Researcher: The target is a ribonuclease P protein component from Rhodospirillales: MAMPGARLTRRADYLRVAATRKKAATGGLILQAAPMNPSALSSDPSPAPSFRIGYTCSRKVGNAVARNRARRRLKEAAARLFAHARPGYDYVLIGRSETVSRPFAQLLADLKAALEKLGLYCESEPCPTAGKPS

The starting nanobody is: EVQLVESGGGLVQAGGSLGLSCSASGLIVRINPVGWYRQAPGKQREFVARIFVDDSTDYADTVKGRFTISRDNAKNTVYLQMNSLKPEDTAVYYCSSADYYNRGYWGQGTLVTVSS

In silico complex, binder last:
Amino acid sequence: MAMPGARLTRRADYLRVAATRKKAATGGLILQAAPMNPSALSSDPSPAPSFRIGYTCSRKVGNAVARNRARRRLKEAAARLFAHARPGYDYVLIGRSETVSRPFAQLLADLKAALEKLGLYCESEPCPTAGKPS
Amino acid sequence: EVQLVESGGGLVQAGGSLGLSCSASGLIVRINPVGWYRQAPGKQREFVARIFVDDSTDYADTVKGRFTISRDNAKNTVYLQMNSLKPEDTAVYYCSSADYYNRGYWGQGTLVTVSS
């Protein structure tokens, strides 16, 4: 399955997204979004991505094994749903303690609900409207 | 099929100005970031400018203050206005974008030559 978007890798970009007001908490994850910051792309000759996705876990998720499992589950959820994500944003999915054990169908529903709450879920692909208030 | 077509290149004297256009089909500039890149002979392709879906912009340090990127969503076209041109700006200029699955597309390029 092709992964939509590109990976958010720089800590400065994670911190910038964490400062956003566009956040939605659910039982299985927290979603943060901010308009894409171009700074990390300035030296790269590759085309700019439609969006970037980062993954992280709160301290409450547990040890390294639990955090790695949570991250894998978040990546799989994003692979299923982020073809519907509004372009032009940097996204961060944050694992919670429940991320590790939550039934996967519920984790998918959480991600969809979070995207919808923030006005960032598009029923059609590609997302038909960008730049408009949600 | 995605196509990107650059136009507006040519010969200009140093200190002059030139406007480039990138006309897109099969890809919508309103919902995909679009960038300008350039490649001088024997050098690596380098980033010049890009415009994001929310109209925020970014520029290479070497062109900041001289070049302006803009977008006309109705014409599905992205522009690069180049002012205060220098011989070092001589290059083939490309526009580029990616789709939802990060597949990159490039135009054929338009040559800009800045004479001293």
């Amino acid at each position: 399955m092709a992964m939509p978007g590109a990976r958010l890798t720089r800590r400065a970009d994670y911190l910038r997204v964490a400062a956003t007001r566009k956040k939605a908490a659910t039982g299985g994850l927290i979603l943060q979004a901010a308009p894409m910051n171009p700074s990390a792309l300035s030296s790269d000759p590759s085309p700019a991505p439609s969006f970037r996705i980062g993954y992280t876990c709160s301290r409450k998720v547990g040890n390294a094994v639990a955090r790695n499992r949570a991250r894998r589950r978040l990546k799989e959820a994003a692979a299923r749903l982020f073809a519907h994500a509004r372009p032009g944003y940097d996204y961060v999915l944050i694992g919670r303690s429940e991320t590790v054990s939550r039934p996967f169908a519920q984790l998918l529903a959480d991600l969809k609900a979070a995207l919808e709450k923030l006005g960032l879920y598009c029923e059609s692909e590609p997302c038909p409207t960008a730049g408009k208030p949600s | 099929e995605v196509q990107l077509v650059e136009s507006g290149g040519g010969l200009v004297q140093a200190g002059g100005s030139l406007g480039l256009s990138c006309s897109a089909s099969g890809l919508i500039v309103r919902i995909n970031p679009v960038g300008w890149y350039r490649q001088a002979p024997g050098k690596q392709r380098e980033f010049v400018a890009r415009i994001f879906v929310d109209d925020s912009t970014d520029y290479a340090d070497t062109v900041k203050g001289r070049f302006t990127i803009s977008r006309d969503n109705a014409k599905n076209t992205v522009y690069l206005q180049m002012n205060s041109l220098k011989p070092e700006d001589t290059a083939v200029y490309y526009c580029s974008s990616a789709d939802y699955y990060n597949r990159g597309y490039w135009g054929q390029g338009t040559l800009v030559t800045v004479s001293s």

Modeller: All structures and binding effects here are computed predictions, not measurements.

Researcher: Numbering each chain sequentially, what does G104->P do in the binder's CDR3?

Modeller: It is expected to enhance affinity. Glycine only grazes target P47, whereas the proline ring packs against it. The added nonpolar contact probably helps, as may a stiffer loop. This variant becomes the incumbent, the design to beat.

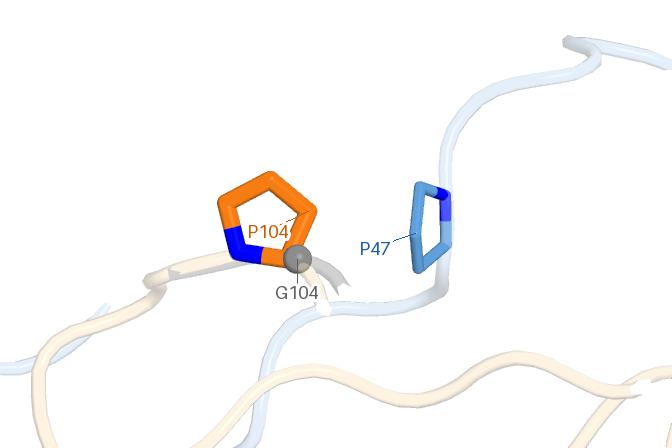
G104->P beside target P47, with the old side chain in gray, the new one in orange and the target in blue. Only one of the repeated predictions is pictured each time, with dashes for its possible hydrogen bonds; the text follows the consensus of the predictions, so the two can differ.

Researcher: What about D58->N in CDR2?

Modeller: It scores level with the incumbent and is not kept. Both side chains rest on target P38, and asparagine adds a hydrogen bond to its backbone. Binder R50 also gains bonds to the backbone of target D44 and S46, yet these additions bring no net benefit.

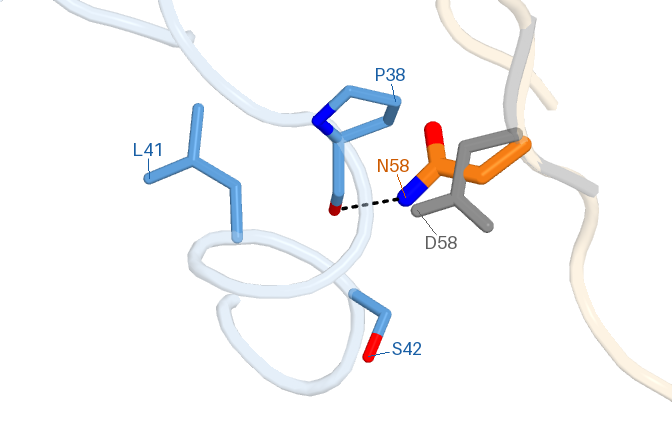
D58->N with target P38, L41 and S42.

Researcher: And R50->L/D99->N/P104->L, across CDR2 and CDR3?

Modeller: That variant scores far below the incumbent and is dropped. It has no reliable placement on the target, so only the old contacts can be described. R50 lies against target L41 and hydrogen-bonds to the S42 backbone, which a leucine side chain cannot do. P104 covers target P47, and D99 just brushes S50. Losing the arginine or the proline could be costly, but the effects cannot be separated.

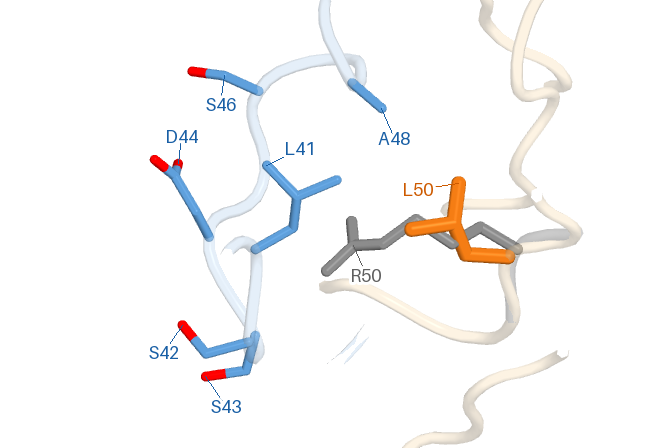
R50->L overlaid on the incumbent's pose, near target L41, S42, D44 and S46.

Researcher: How does A98->S fare in CDR3?

Modeller: Predicted affinity is essentially unchanged, so alanine stays. It sits loosely along target P47 to S50, while serine packs on P49 and hydrogen-bonds to the A48 backbone. The hydroxyl fits, but its bond may only repay the cost of shedding water.

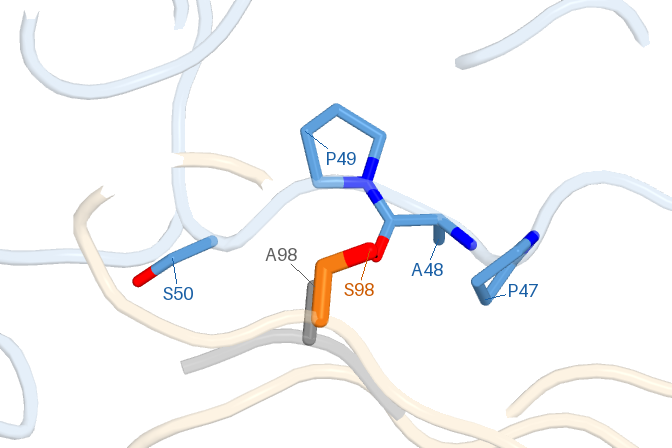
A98->S alongside target P47, A48, P49 and S50.

Researcher: What happens with P33->I/Y100->G/Y101->R, in CDR1 and CDR3?

Modeller: The variant is predicted to bind more tightly and takes over as incumbent. Binder P33 packs only on target A48, while isoleucine also reaches M36 and G88. At binder position 101, arginine swaps tyrosine's P4 contact and hydrogen bond to E125 for a salt bridge with E125. Glycine at 100 gives up tyrosine's packing on target F51, A83, P87 and P126, along with its hydrogen bonds. Gains at 33 and 101 may outweigh that loss, though none is isolated.

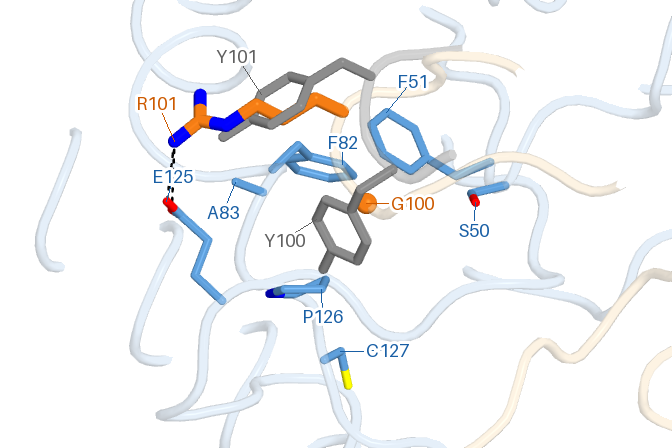
Y100->G/Y101->R with target F51, A83, E125 and P126.

Researcher: What comes of V53->L/R101->K/P104->R, in CDR2 and CDR3?

Modeller: It falls far below the incumbent, with no dependable docking arrangement, and is discarded. Binder V53 sits against target G88, where leucine might be too long. Lysine keeps the charge that R101 offers target E125, but with different geometry. Arginine replaces the proline packed on target P47 with a flexible, charged chain. Any of these could contribute.

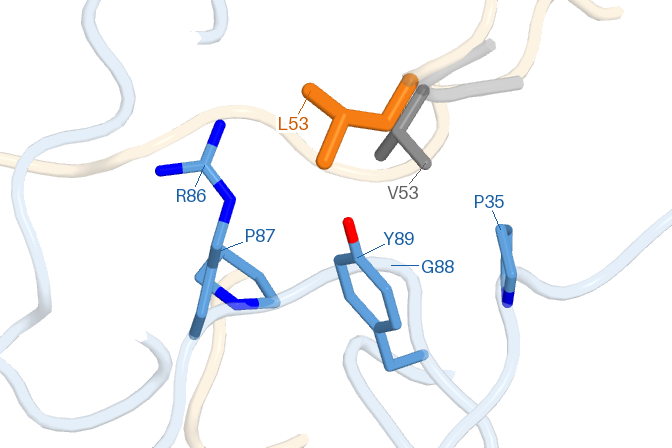
V53->L overlaid on the incumbent's pose, near target P35, P87, G88 and Y89.

Researcher: And I28->V/N32->R in CDR1, together with R101->D?

Modeller: These mutations are expected to reduce affinity sharply, so none is retained. The complex is too uncertain to give new contacts. In the incumbent, I28 hardly meets target P126, N32 rests on P87, and R101 pairs with E125. Aspartate would put a negative charge opposite E125, and arginine at 32 would put a positive one near target R86. Repulsion at either site is plausible.

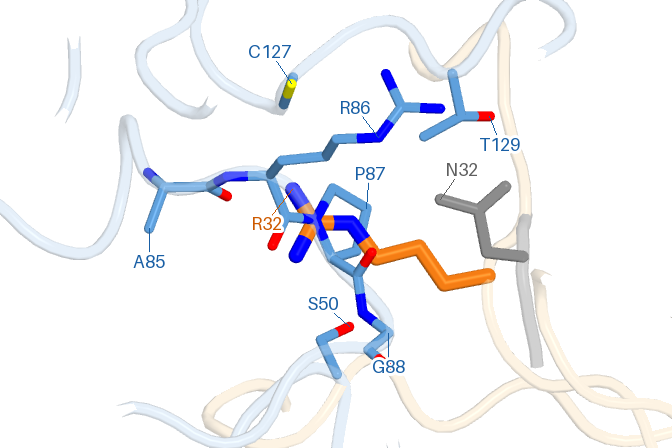
N32->R overlaid on the incumbent's pose, near target S50, R86, P87 and T129.

Researcher: What about I28->T in CDR1 with A98->S/G100->Y in CDR3?

Modeller: This scores above the incumbent and replaces it. The restored tyrosine packs on target P4, F51, A83 and P126, and its backbone hydrogen-bonds to that of G5, whereas glycine makes only glancing contacts. S98 bonds to the target A48 backbone, and T28 stays peripheral, skimming P128. Binder Y37, D99 and N102 lose hydrogen bonds to the target backbone. Since A98->S was neutral alone, the tyrosine is the likeliest contributor, though this variant cannot establish that.

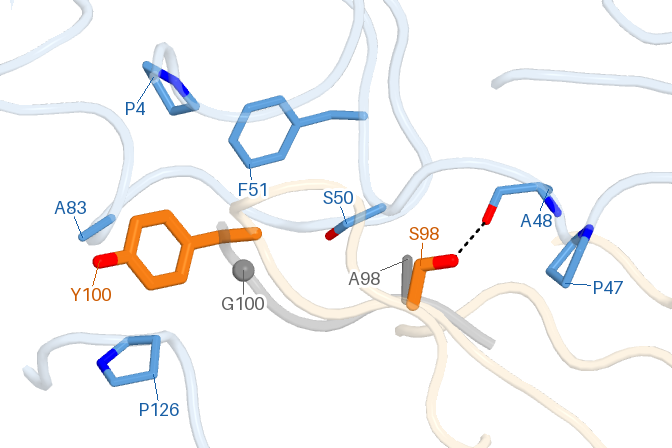
G100->Y/A98->S with target P4, A48, F51, A83 and P126.

Researcher: How does F52->Y/D58->G/S98->I compare, in CDR2 and CDR3?

Modeller: Binding is predicted to be much weaker, and the incumbent stands. Tyrosine keeps phenylalanine's contacts with target M36, N37, P38 and L41, but glycine at 58 largely lets go of P38. Isoleucine at 98 packs on target P47 and P49 while losing serine's bond to A48. Binder Y37, R50 and N102 also lose packing on P47, L41 and P49, respectively. The bulkier residue at 98 may disturb its neighbours, though the other mutations could share the blame.

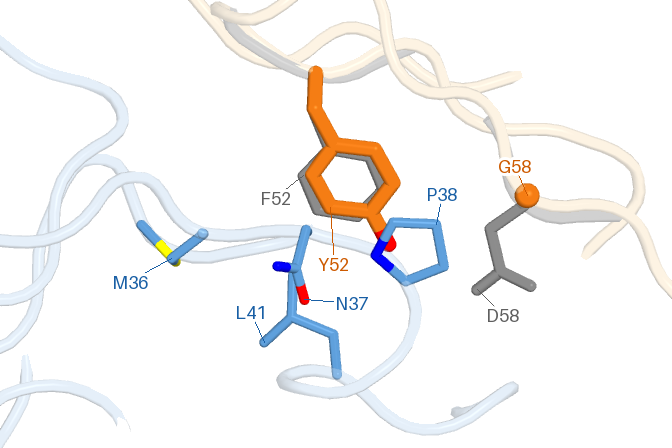
F52->Y/D58->G with target M36, N37, P38 and L41.

Researcher: And D54->M/T57->V in CDR2, plus S98->T?

Modeller: The combination scores below the incumbent and is set aside. Methionine packs on target P35 as aspartate does, and position 57 stays at the fringe of P38. Threonine at 98 keeps serine's contacts, adding packing on target P47 and a bond to the S50 backbone. These contacts do not explain the decline.

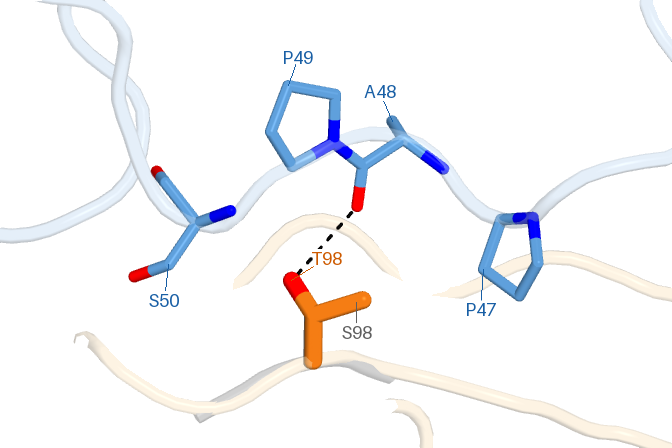
S98->T alongside target P47, A48, P49 and S50.

Researcher: What does L27->Y/I31->V in CDR1 do with N102->L in CDR3?

Modeller: A large reduction in affinity is expected, so the variant is rejected. Tyrosine at 27 makes a new contact with target T129, and leucine at 102 adds G5 and A6 to the existing P49 contact. However, the shorter valine at 31 loses isoleucine's close fit on target R86 and P87, and binder Y37 comes off P47. The new contacts may be poor substitutes for that packing.

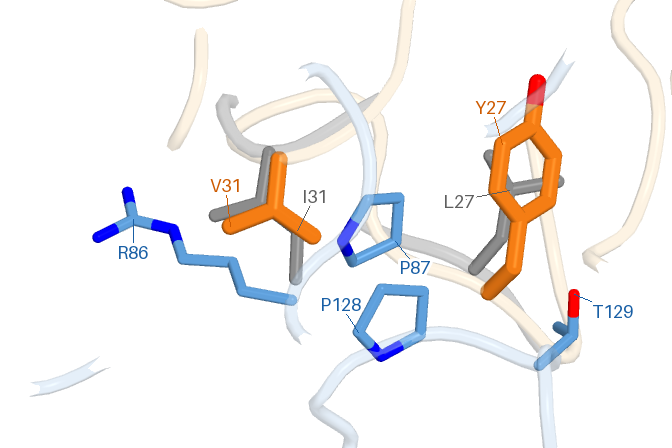
I31->V/L27->Y with target R86, P87, P128 and T129.

Researcher: What about D54->T alone, in CDR2?

Modeller: It scores about the same as the incumbent, which keeps its aspartate. Both residues pack on target P35, suggesting that this contact does not need a negative charge.

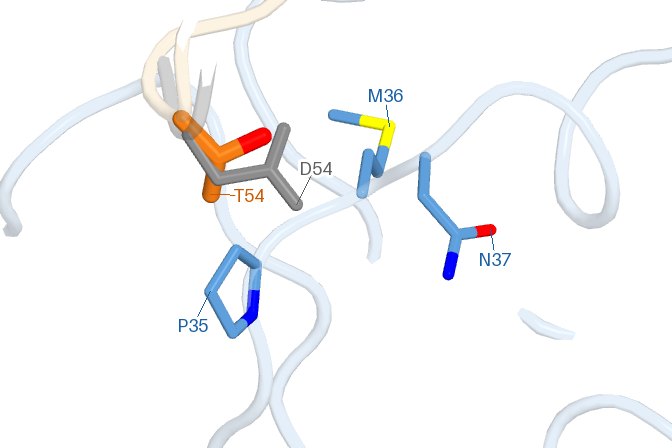
D54->T with target P35, M36 and N37.

Researcher: And N32->E in CDR1?

Modeller: The variant is predicted to bind more weakly and is not adopted. Glutamate keeps asparagine's contact with target P87 and reaches T129, but neighbouring binder I31 loses its packing on P87. No salt bridge with target R86 appears. The longer, charged side chain may unsettle the loop without finding a partner.

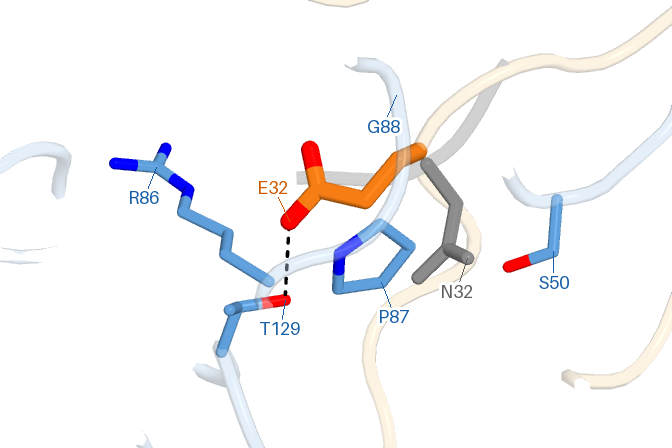
N32->E with target R86, P87, G88 and T129.

Researcher: How does I33->V/D99->Q/N102->W fare, in CDR1 and CDR3?

Modeller: It scores far below the incumbent and is abandoned, with no trustworthy bound structure. Valine would shorten the side chain that spans target M36, A48 and G88. Tryptophan would add considerable bulk where N102 meets target P49, while D99 has only slight contact with S50. Lost packing or crowding could be responsible, but no single mutation is implicated.

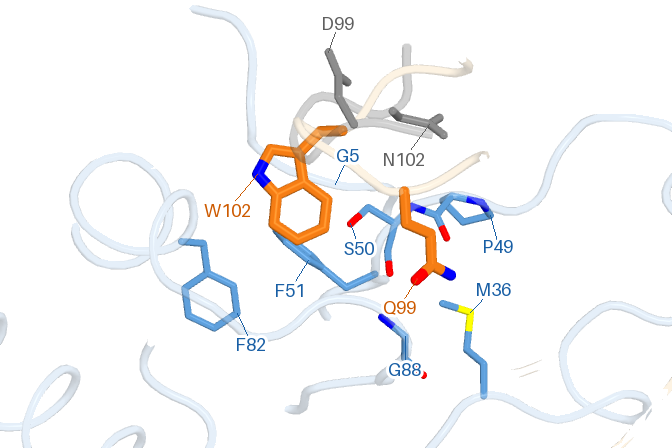
N102->W/D99->Q overlaid on the incumbent's pose, near target G5, P49, S50 and F51.

Researcher: What does Y100->G do by itself in CDR3?

Modeller: It is expected to reduce affinity, so tyrosine stays. Glycine loses the packing on target P4, F51, A83 and P126 and the backbone bond to G5. Binder R101 gains a salt bridge with target E125, but that apparently does not compensate. This isolates the tyrosine's value and suggests that the earlier variant containing Y100->G improved despite it.

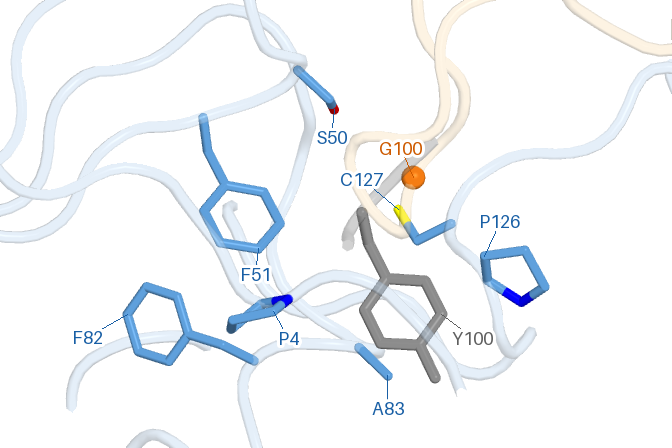
Y100->G with target P4, F51, A83 and P126.

Researcher: Which design is best overall?

Modeller: The one carrying I28->T/P33->I/A98->S/Y101->R/G104->P, with Y100 restored. It scores far above the start, and its predicted interface is moderately confident.

Its sequence is: EVQLVESGGGLVQAGGSLGLSCSASGLTVRINIVGWYRQAPGKQREFVARIFVDDSTDYADTVKGRFTISRDNAKNTVYLQMNSLKPEDTAVYYCSSSDYRNRPYWGQGTLVTVSS

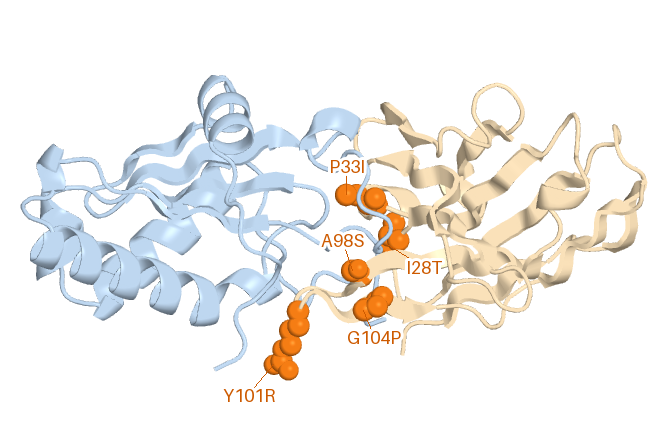
The whole final complex, with the target in pale blue, the binder in pale orange and side chains that differ from the start as orange spheres.

Researcher: What does this target want from a binder?

Modeller: The predictions favor close packing on its proline-rich loops. The clearest preferences are for binder P104 against target P47, alongside framework Y37 and W106, and for Y100 against target P4, F51, A83 and P126.

With less direct evidence, they favor isoleucines at binder positions 31 and 33, covering target R86 and P87, and M36, A48 and G88, respectively. Aromatic F52 covers target M36 to P38 and L41, while R50 bonds to the backbone of D44 and S46. Small residues, alanine or serine, suit binder position 98. R101 arrived in an improved variant, but its salt bridge is absent from the final model. Binder position 54 tolerates threonine, and 58 tolerates asparagine.

The predictions argue against glycine at binder position 100 and glutamate at 32. Shortening 31 or 33, enlarging 98 or 102, and replacing R50, R101 or P104 also look risky, though those mutations appear only in combinations. Extra hydrogen bonds alone are no assurance of tighter predicted binding.